Engineer: The target is peptide deformylase from Chloroflexota: MSIVPLTELGNPLLRQPSTPFSDPTSPEVARVLANMRDTLHAYRAQTGYGRAISAPQIGVLKRLIYIDTADTTLELVNPRFERWSRDEDERYESCFSFPGMWGLVQRPLSVVVVGWTSQGVEQRIEASGSLARIIQHEMDHLDGFVWLDRNPDLHSLCTTGEYEKRYTSR

The starting binder is a nanobody: EVQLVESGGGVVQPGGSLRLSCAASGFTISRYITYWYRQAAGIERELIATININGYANYVDSVKGRFTISRDNSENTMYLQMNSLRAEDTGLYYCARDGGRYRNRLYWGQGTLVTVSS

Backbone model:
């Protein structure tokens, strides 16, 4: 079985920091990554949303991120930030660990992240724009945070339906 | 002002035990994720244990079963109970608090030295 139930907001596991894998190339990494990928793809097929997933969202408290967008596919084992920009912006985010809610999230515009692939290759990724935001969203999960923790204004919170009426037409 | 002060370090024989304390001031320890890190000479600081807001603990594999993280909210203090100590556990032990809004920017203590030697 490669599709795993999501860990939802309210489950204490989602609030627990994850620890690194001892070996990025281990069979454990490969298995968790496969489950994460399959879970993300199933969610996206059902809902049209979902660009990334972290291991805690499938109940595994290890530091692993999988990103799969139209432009980029990344696997980051044991990722850490090397640098982040001083300048920040606010963009709407959502999370499939508590679906149906969107809100503004304040984050640095760019980051540098270092991590490993499941093939043992160290990667240094300089990210900006959407990719930077996605990486930071997933890194928060590894540290026991969710996007709501970064919300600057509770009045920005909205349902997916209301979000789509106002922000997705362009 | 956020402050973290470690204590309880010292010299201990292999197989021995030691309990470290991290006294917090300027914040309520139970409202933040807190950590123990260690640093051996010439090596980067490494995470060894965490305790989240709900009191749930997580450990790196090398200390699992030997170390226990805990806190006493009435004393605003976090602890690390270290059992079955090994020479490889020698190093400077730091407690830390999550940065809240600041990504990967932890608040650090000054450290307490643990030496495991015969």
């Amino acid at each position: 079985m490669s599709i795993v139930p999501l860990t939802e907001l309210g489950n204490p596991l989602l609030r627990q920091p994850s620890t690194p894998f001892s070996d990025p190339t281990s069979p454990e990494v490969a298995r968790v990554l496969a489950n994460m990928r399959d879970t993300l793809h199933a969610y996206r097929a059902q809902t049209g949303y979902g660009r990334a997933i972290s291991a805690p969202q499938i109940g595994v408290l290890k530091r692993l991120i999988y990103i799969d967008t139209a432009d980029t596919t990344l696997e980051l084992v044991n990722p850490r930030f090397e640098r982040w920009s001083r300048d920040e912006d606010e963009r709407y985010e959502s999370c499939f660990s508590f679906p149906g809610m969107w809100g503004l999230v304040q984050r640095p515009l760019s980051v540098v992240v270092v991590g490993w692939t499941s093939q043992g290759v160290e990667q240094r990724i300089e990210a900006s724009g959407s990719l930077a935001r996605i990486i930071q969203h997933e890194m928060d999960h590894l540290d026991g945070f969710v996007w709501l923790d970064r919300n600057p204004d509770l009045h920005s919170l909205c349902t997916t339906g209301e979000y789509e009426k106002r922000y997705t037409s362009r | 002002e956020v402050q973290l002060v470690e204590s309880g370090g010292g010299v201990v024989q292999p197989g021995g035990s030691l309990r470290l304390s991290c006294a917090a001031s300027g914040f309520t320890i139970s409202r933040y994720i807190t950590y123990w890190y260690r640093q051996a000479a010439g090596i980067e600081r490494e995470l060894i244990a965490t305790i989240n807001i709900n009191g749930y603990a997580n450990y790196v594999d090398s200390v699992k079963g030997r170390f226990t993280i805990s806190r006493d909210n009435s004393e605003n203090t976090m602890y690390l109970q270290m059992n079955s100590l090994r020479a490889e556990d020698t190093g400077l032990y730091y407690c830390a608090r999550d940065g809240g809004r600041y990504r990967n920017r932890l608040y650090w203590g000054q450290g307490t030295l643990v030496t495991v030697s015969s």

How does it sit?

Analyst: It has no reliable placement on the target. Every structure and effect here comes from prediction, with nothing measured in a lab. Numbering runs sequentially along each chain, without an antibody scheme.

Engineer: What does Tyr59→Leu do in the binder's CDR2?

Analyst: It is computed to be unfavorable. An aromatic ring gives way to a smaller aliphatic group, but neither version docks convincingly, so contacts cannot explain why.

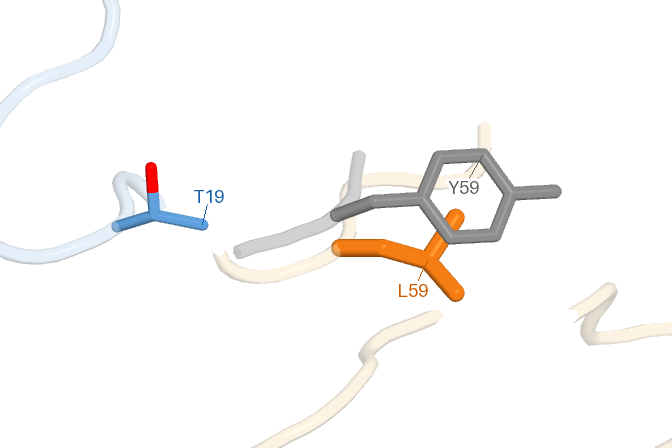
Tyr59→Leu with target Thr19, showing the old side chain in gray, the new in orange and the target in blue. These views use one predicted model apiece and draw its polar contacts as dashes; the text follows the consensus of the predictions, so the two can differ.

Engineer: And Ile33→Thr, in CDR1?

Analyst: That is expected to hurt. The side chain becomes smaller and more polar, and the binder's placement stays uncertain.

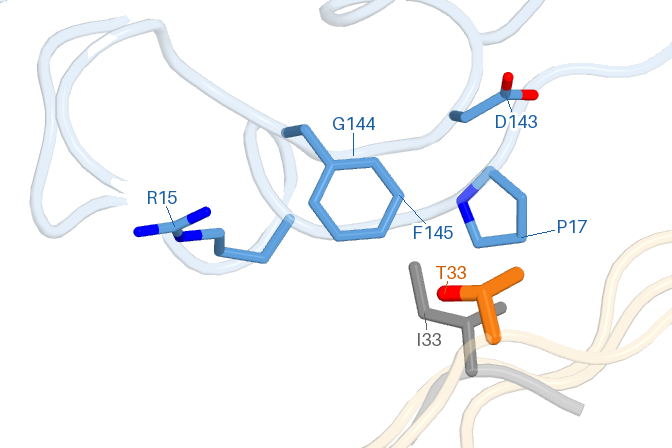
Ile33→Thr with target Pro17, Asp143 and Phe145.

Engineer: What about Asp98→Arg, in CDR3?

Analyst: The modelled interaction gets weaker. The charge reverses, but without a dependable pose I cannot tie that to any target residue.

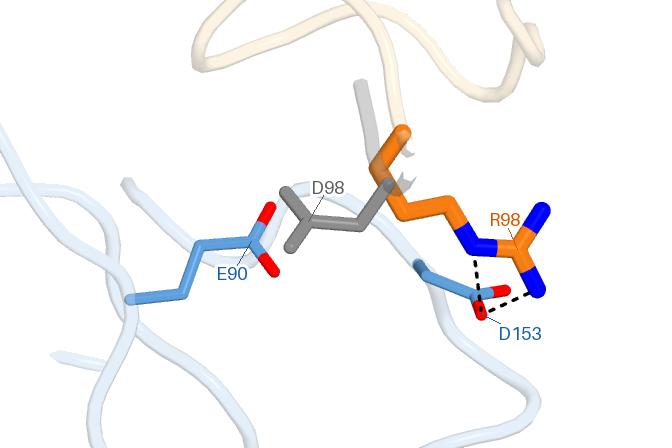
Overlay of Asp98→Arg with target Glu90 and Asp153.

Engineer: How does Asn52→Gln fare in CDR2?

Analyst: It is computed to be unfavorable. The amide reaches one carbon farther, and there is still no settled interface to interpret.

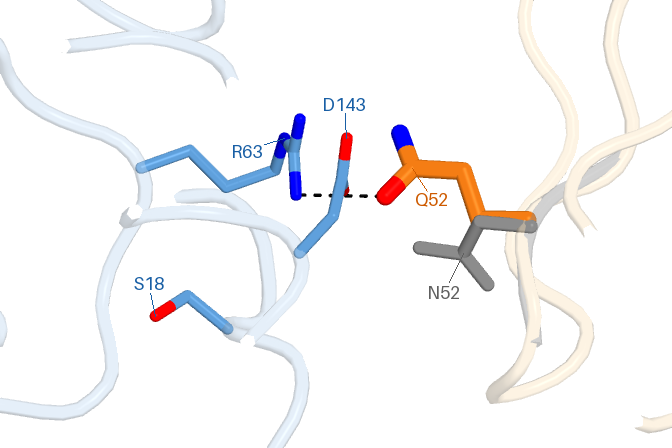
Overlay of Asn52→Gln with target Ser18, Arg63 and Asp143.

Engineer: And Arg105→Leu, in CDR3?

Analyst: This is expected to help, and the variant becomes the parent sequence, the basis for further substitutions. The binder now takes a credible pose, although Leu105 makes no consistent target contact. Any benefit may be indirect, perhaps through the shape of CDR3.

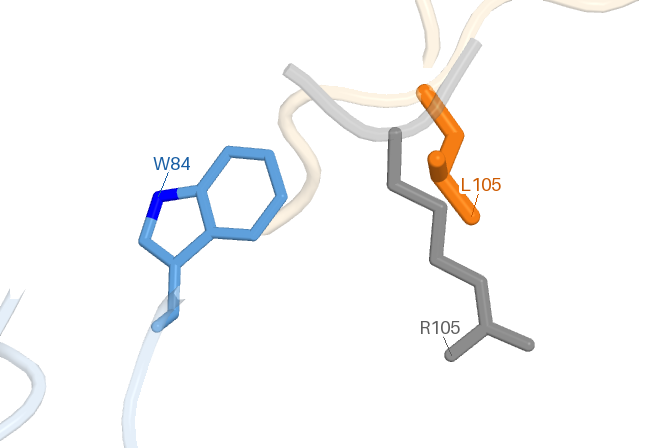
Arg105→Leu with target Trp84.

Engineer: What about Ala57→Ser/Asn104→Gly, in CDR2 and CDR3?

Analyst: The modelled interaction gets stronger, and both join the parent sequence. Binder position 57 only grazes target Gln16 before and after. Asn104 rests against Trp84 on a target strand, whereas glycine just brushes it. These contacts do not explain the gain, and neither substitution can take the credit alone.

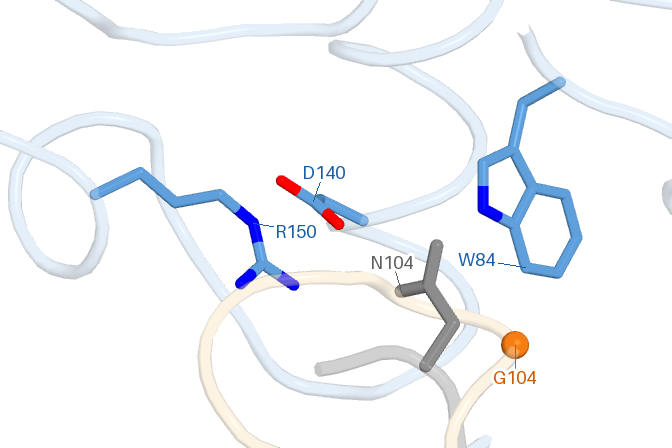
Asn104→Gly with target Trp84, Asp140 and Arg150.

Engineer: What happens with Asn52→Ile?

Analyst: It is expected to hurt badly. In the parent sequence, Asn52 lies against target Arg15 and Gln16 and hydrogen-bonds to Gln16. With isoleucine, the pose becomes unreliable. Its side chain cannot hydrogen-bond, which may be the cause, and the earlier glutamine result suggests that length could matter too.

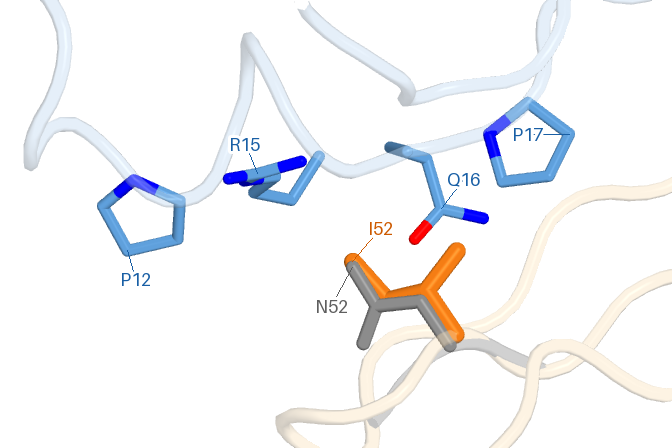
Overlay of Asn52→Ile with target Arg15, Gln16 and Pro17.

Engineer: And Asn54→Phe, also in CDR2?

Analyst: It is computed to be strongly favorable and enters the parent sequence. Asparagine only skims target Pro12 and Arg15. Phenylalanine packs against Arg15, in a helix, and the loop residues Gly144 and Phe145. A broad ring plausibly suits this surface of arginine chain, glycine backbone and aromatic side chain.

Other contacts rearrange. Binder Ile33 trades target Pro17 for Asp143, and binder Asn52 gains packing against Pro17 while losing it against Arg15. Framework Leu47 reaches target Pro20, and binder Tyr35 leaves Pro17.

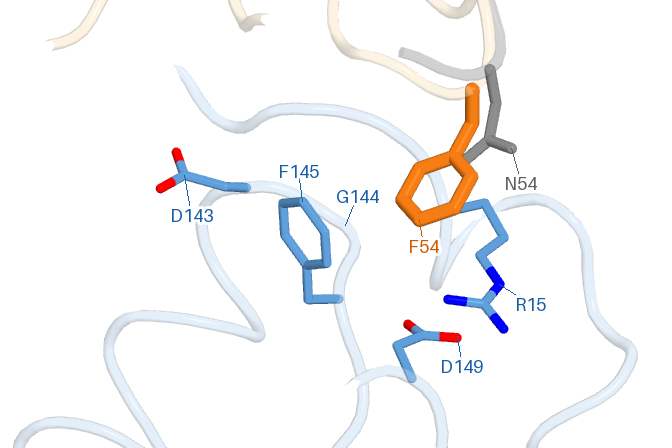
Overlay of Asn54→Phe with target Arg15, Gly144 and Phe145.

Engineer: What does Phe54→Leu do?

Analyst: The modelled interaction gets much weaker. Leucine keeps target Arg15 but loses Gly144 and Phe145. Binder Tyr56 picks up target Pro12, while Leu47 leaves Pro20 and Asn52 loses a hydrogen bond to the target's Asp143 backbone. Hydrophobicity alone seems insufficient without the ring's reach and flat face.

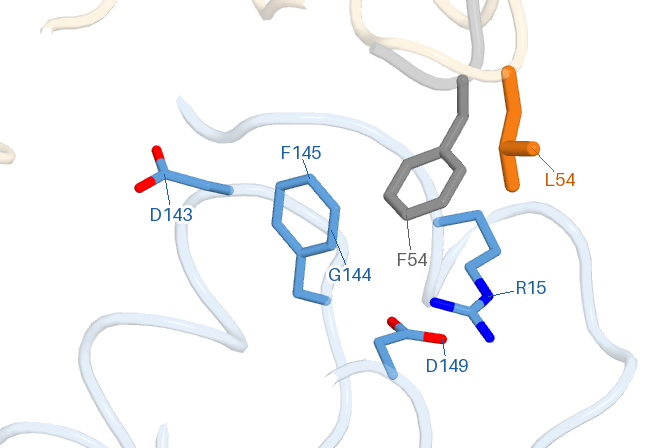
Phe54→Leu with target Arg15, Gly144 and Phe145.

Engineer: And next door, Ile53→Val?

Analyst: It is computed to be about neutral, so the parent sequence keeps isoleucine. Both side chains sit against target Phe145, suggesting that the extra carbon adds little.

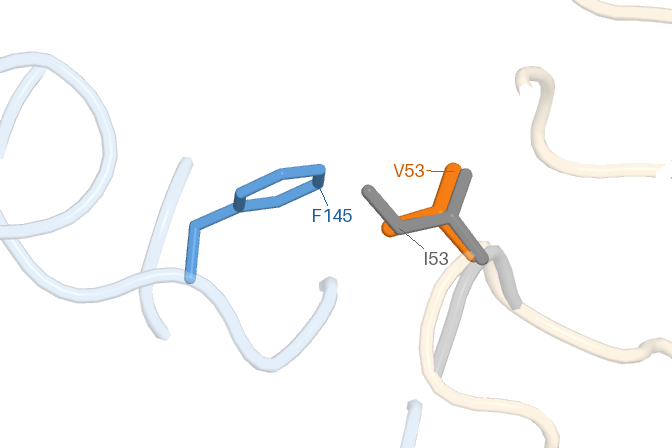
Ile53→Val with target Phe145.

Engineer: How about Thr50→Trp, in CDR2?

Analyst: That is computed to be highly unfavorable. Threonine nestles against Pro17 in a target loop, and the variant has no trustworthy placement. There is probably too little room for an indole.

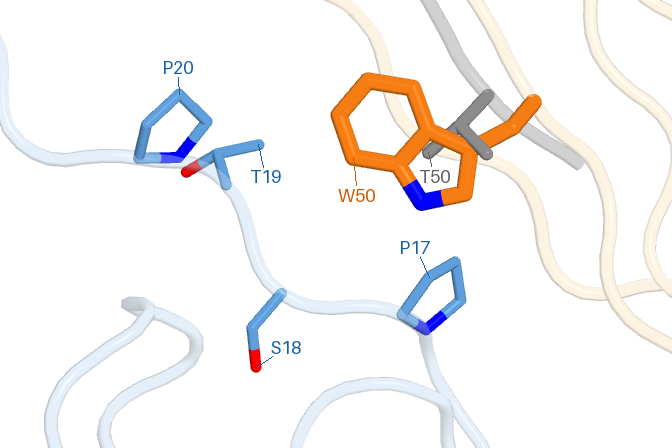
Thr50→Trp with target Pro17 through Pro20.

Engineer: What comes of Phe54→Asn/Ser57→Ile?

Analyst: The pair is expected to hurt greatly. The parent sequence has Phe54 against target Arg15, Gly144 and Phe145, with Ser57 grazing Pro17, while the variant has no settled pose. Losing the ring fits the earlier results at position 54, but isoleucine's share cannot be separated.

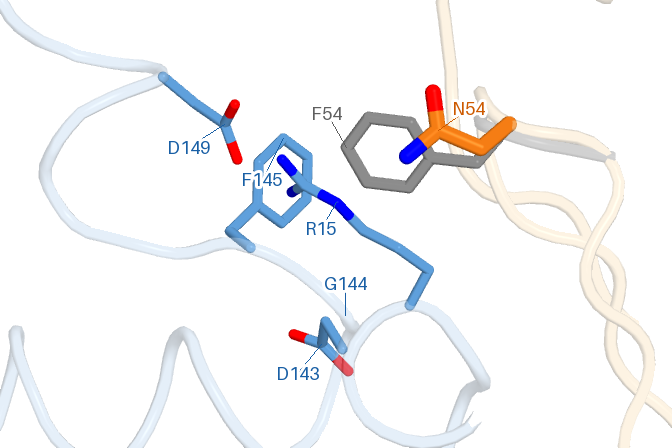
Overlay of Phe54→Asn with target Arg15, Gly144 and Phe145.

Engineer: And Tyr56→Val, in CDR2?

Analyst: The modelled interaction gets weaker. Tyrosine lies against target Arg15 and Gln16. Valine meets Pro12 and Gln16 instead, with a backbone hydrogen bond to Gln16, and the binder shifts. Its Ile33 and Tyr35 return to target Pro17, and Thr50 gains a backbone hydrogen bond to Gln16. Meanwhile Ile33 leaves Asp143, Leu47 leaves Pro20 and Asn52 leaves Pro17. The new contacts apparently do not make up for the arrangement that tyrosine supports.

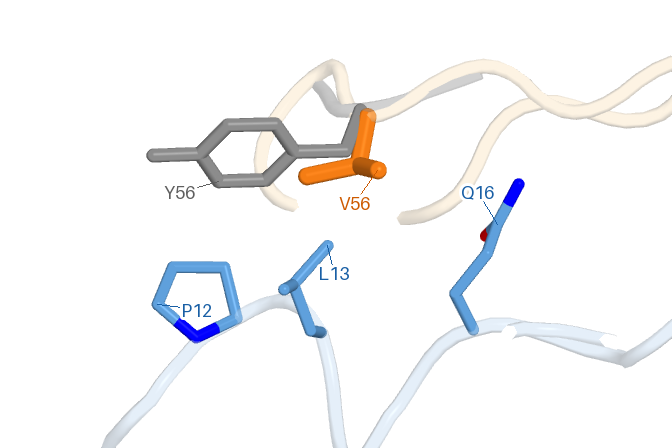
Overlay of Tyr56→Val with target Pro12, Leu13 and Gln16.

Engineer: What about Phe54→Pro?

Analyst: It is computed to be very unfavorable. The ring that meets target Arg15, Gly144 and Phe145 is gone, and docking becomes uncertain. Proline's constrained backbone may also distort CDR2.

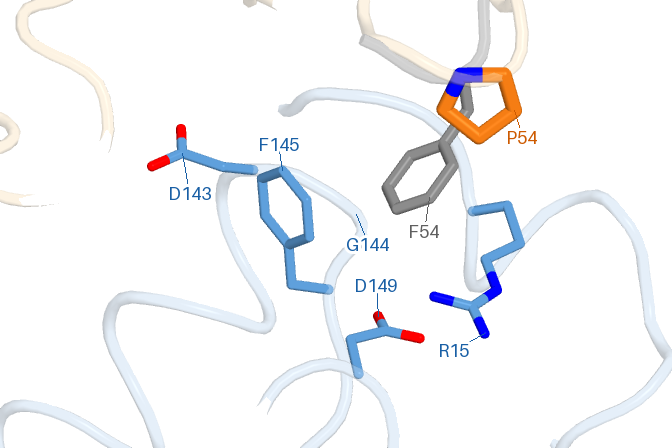
Phe54→Pro with target Arg15, Gly144 and Phe145.

Engineer: How does Tyr59→Phe fare?

Analyst: The modelled interaction is essentially unchanged, and tyrosine stays. Either ring only brushes target Thr19, so the hydroxyl appears dispensable.

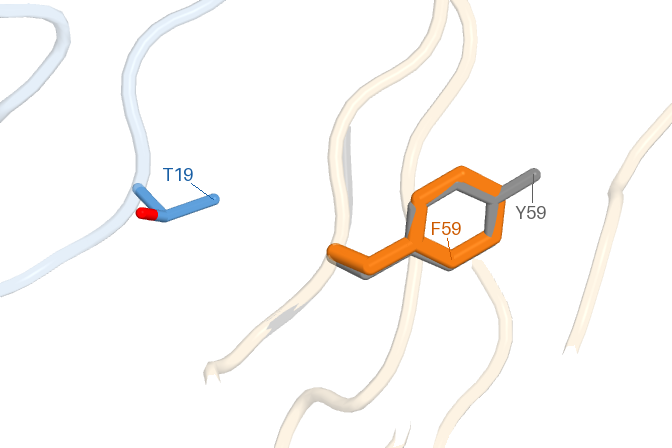
Tyr59→Phe with target Thr19.

Engineer: And Arg101→Phe, in CDR3?

Analyst: This one is expected to hurt. Arginine makes glancing contact with target Trp84, whereas phenylalanine settles against target Arg150, and binder Asn52 loses its packing against Pro17. The new CDR3 contact may come at the expense of CDR2's fit.

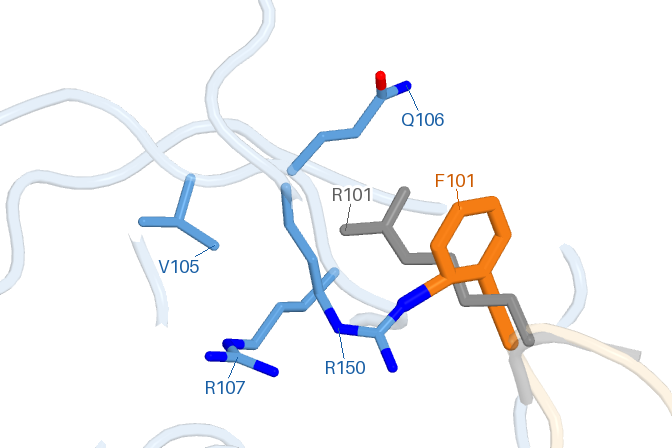
Arg101→Phe with target Val105, Gln106, Arg107 and Arg150.

Engineer: What does Tyr56→Arg/Ser57→Glu do?

Analyst: The modelled interaction gets far weaker. Tyrosine's packing against target Arg15 and Gln16 and serine's light touch on Pro17 give way to an unresolved pose. A positive charge beside Arg15 could be repulsive, but either substitution may be responsible.

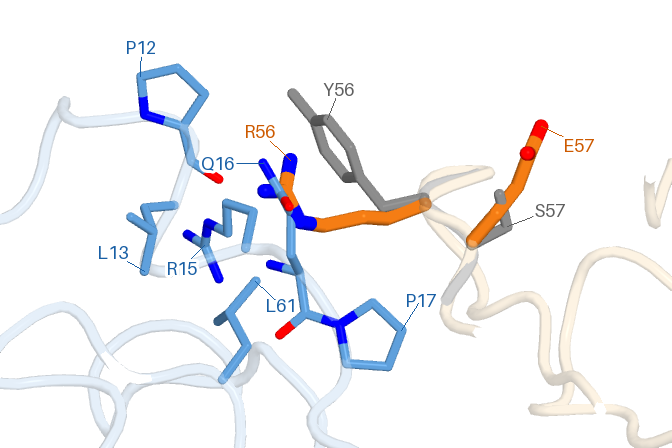
Overlay of Tyr56→Arg/Ser57→Glu with target Arg15, Gln16 and Pro17.

Engineer: Which design comes out best overall?

Analyst: The one carrying Asn54→Phe/Ala57→Ser/Asn104→Gly/Arg105→Leu. Its interface is confidently predicted, and its modelled interaction is far stronger than the starting design's.

Its sequence is: EVQLVESGGGVVQPGGSLRLSCAASGFTISRYITYWYRQAAGIERELIATINIFGYSNYVDSVKGRFTISRDNSENTMYLQMNSLRAEDTGLYYCARDGGRYRGLLYWGQGTLVTVSS

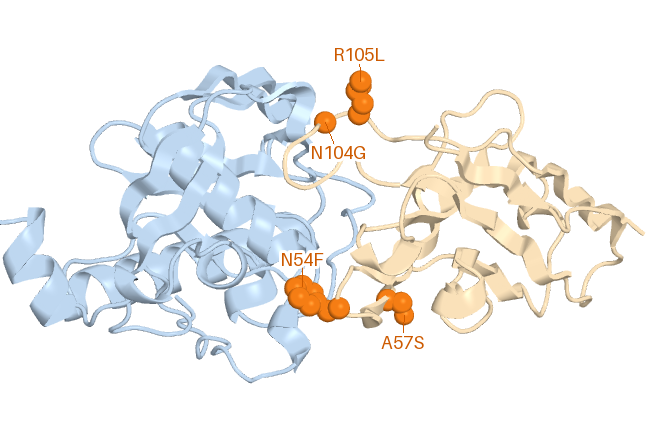
The final complex, with the target in pale blue, the binder in pale orange and side chains that differ from the start as orange spheres.

Engineer: So what does this target want from a binder?

Analyst: The predictions favor an interface carried mainly by CDR2, across the target's Arg15 to Pro20 and Asp143 to Phe145 stretches. The clearest preference is phenylalanine at binder position 54, against Arg15, Gly144 and Phe145. Around it, they favor isoleucine or valine at 53 against Phe145, tyrosine at 56 against Arg15 and Gln16, and a compact threonine at 50 against Pro17. At 52 they favor asparagine, which hydrogen-bonds to the backbones of target Arg15 and Asp143.

Binder Asn58 hydrogen-bonds to the target's Pro17 backbone, Leu47 meets Pro20, and Tyr102 lies against Trp84 and Pro108, though no variant probes these binder positions. Binder Ile33 adds packing against Asp143, and position 59 accepts tyrosine or phenylalanine. Leu105 and the Ser57/Gly104 pair are favored despite little direct contact.

The predictions argue against giving up the rings at 54 or 56, putting tryptophan's bulk at 50, lengthening Asn52 or making it hydrophobic, and placing arginine and glutamate together at 56 and 57. They also disfavor phenylalanine at 101, where a new contact comes with a loss in CDR2.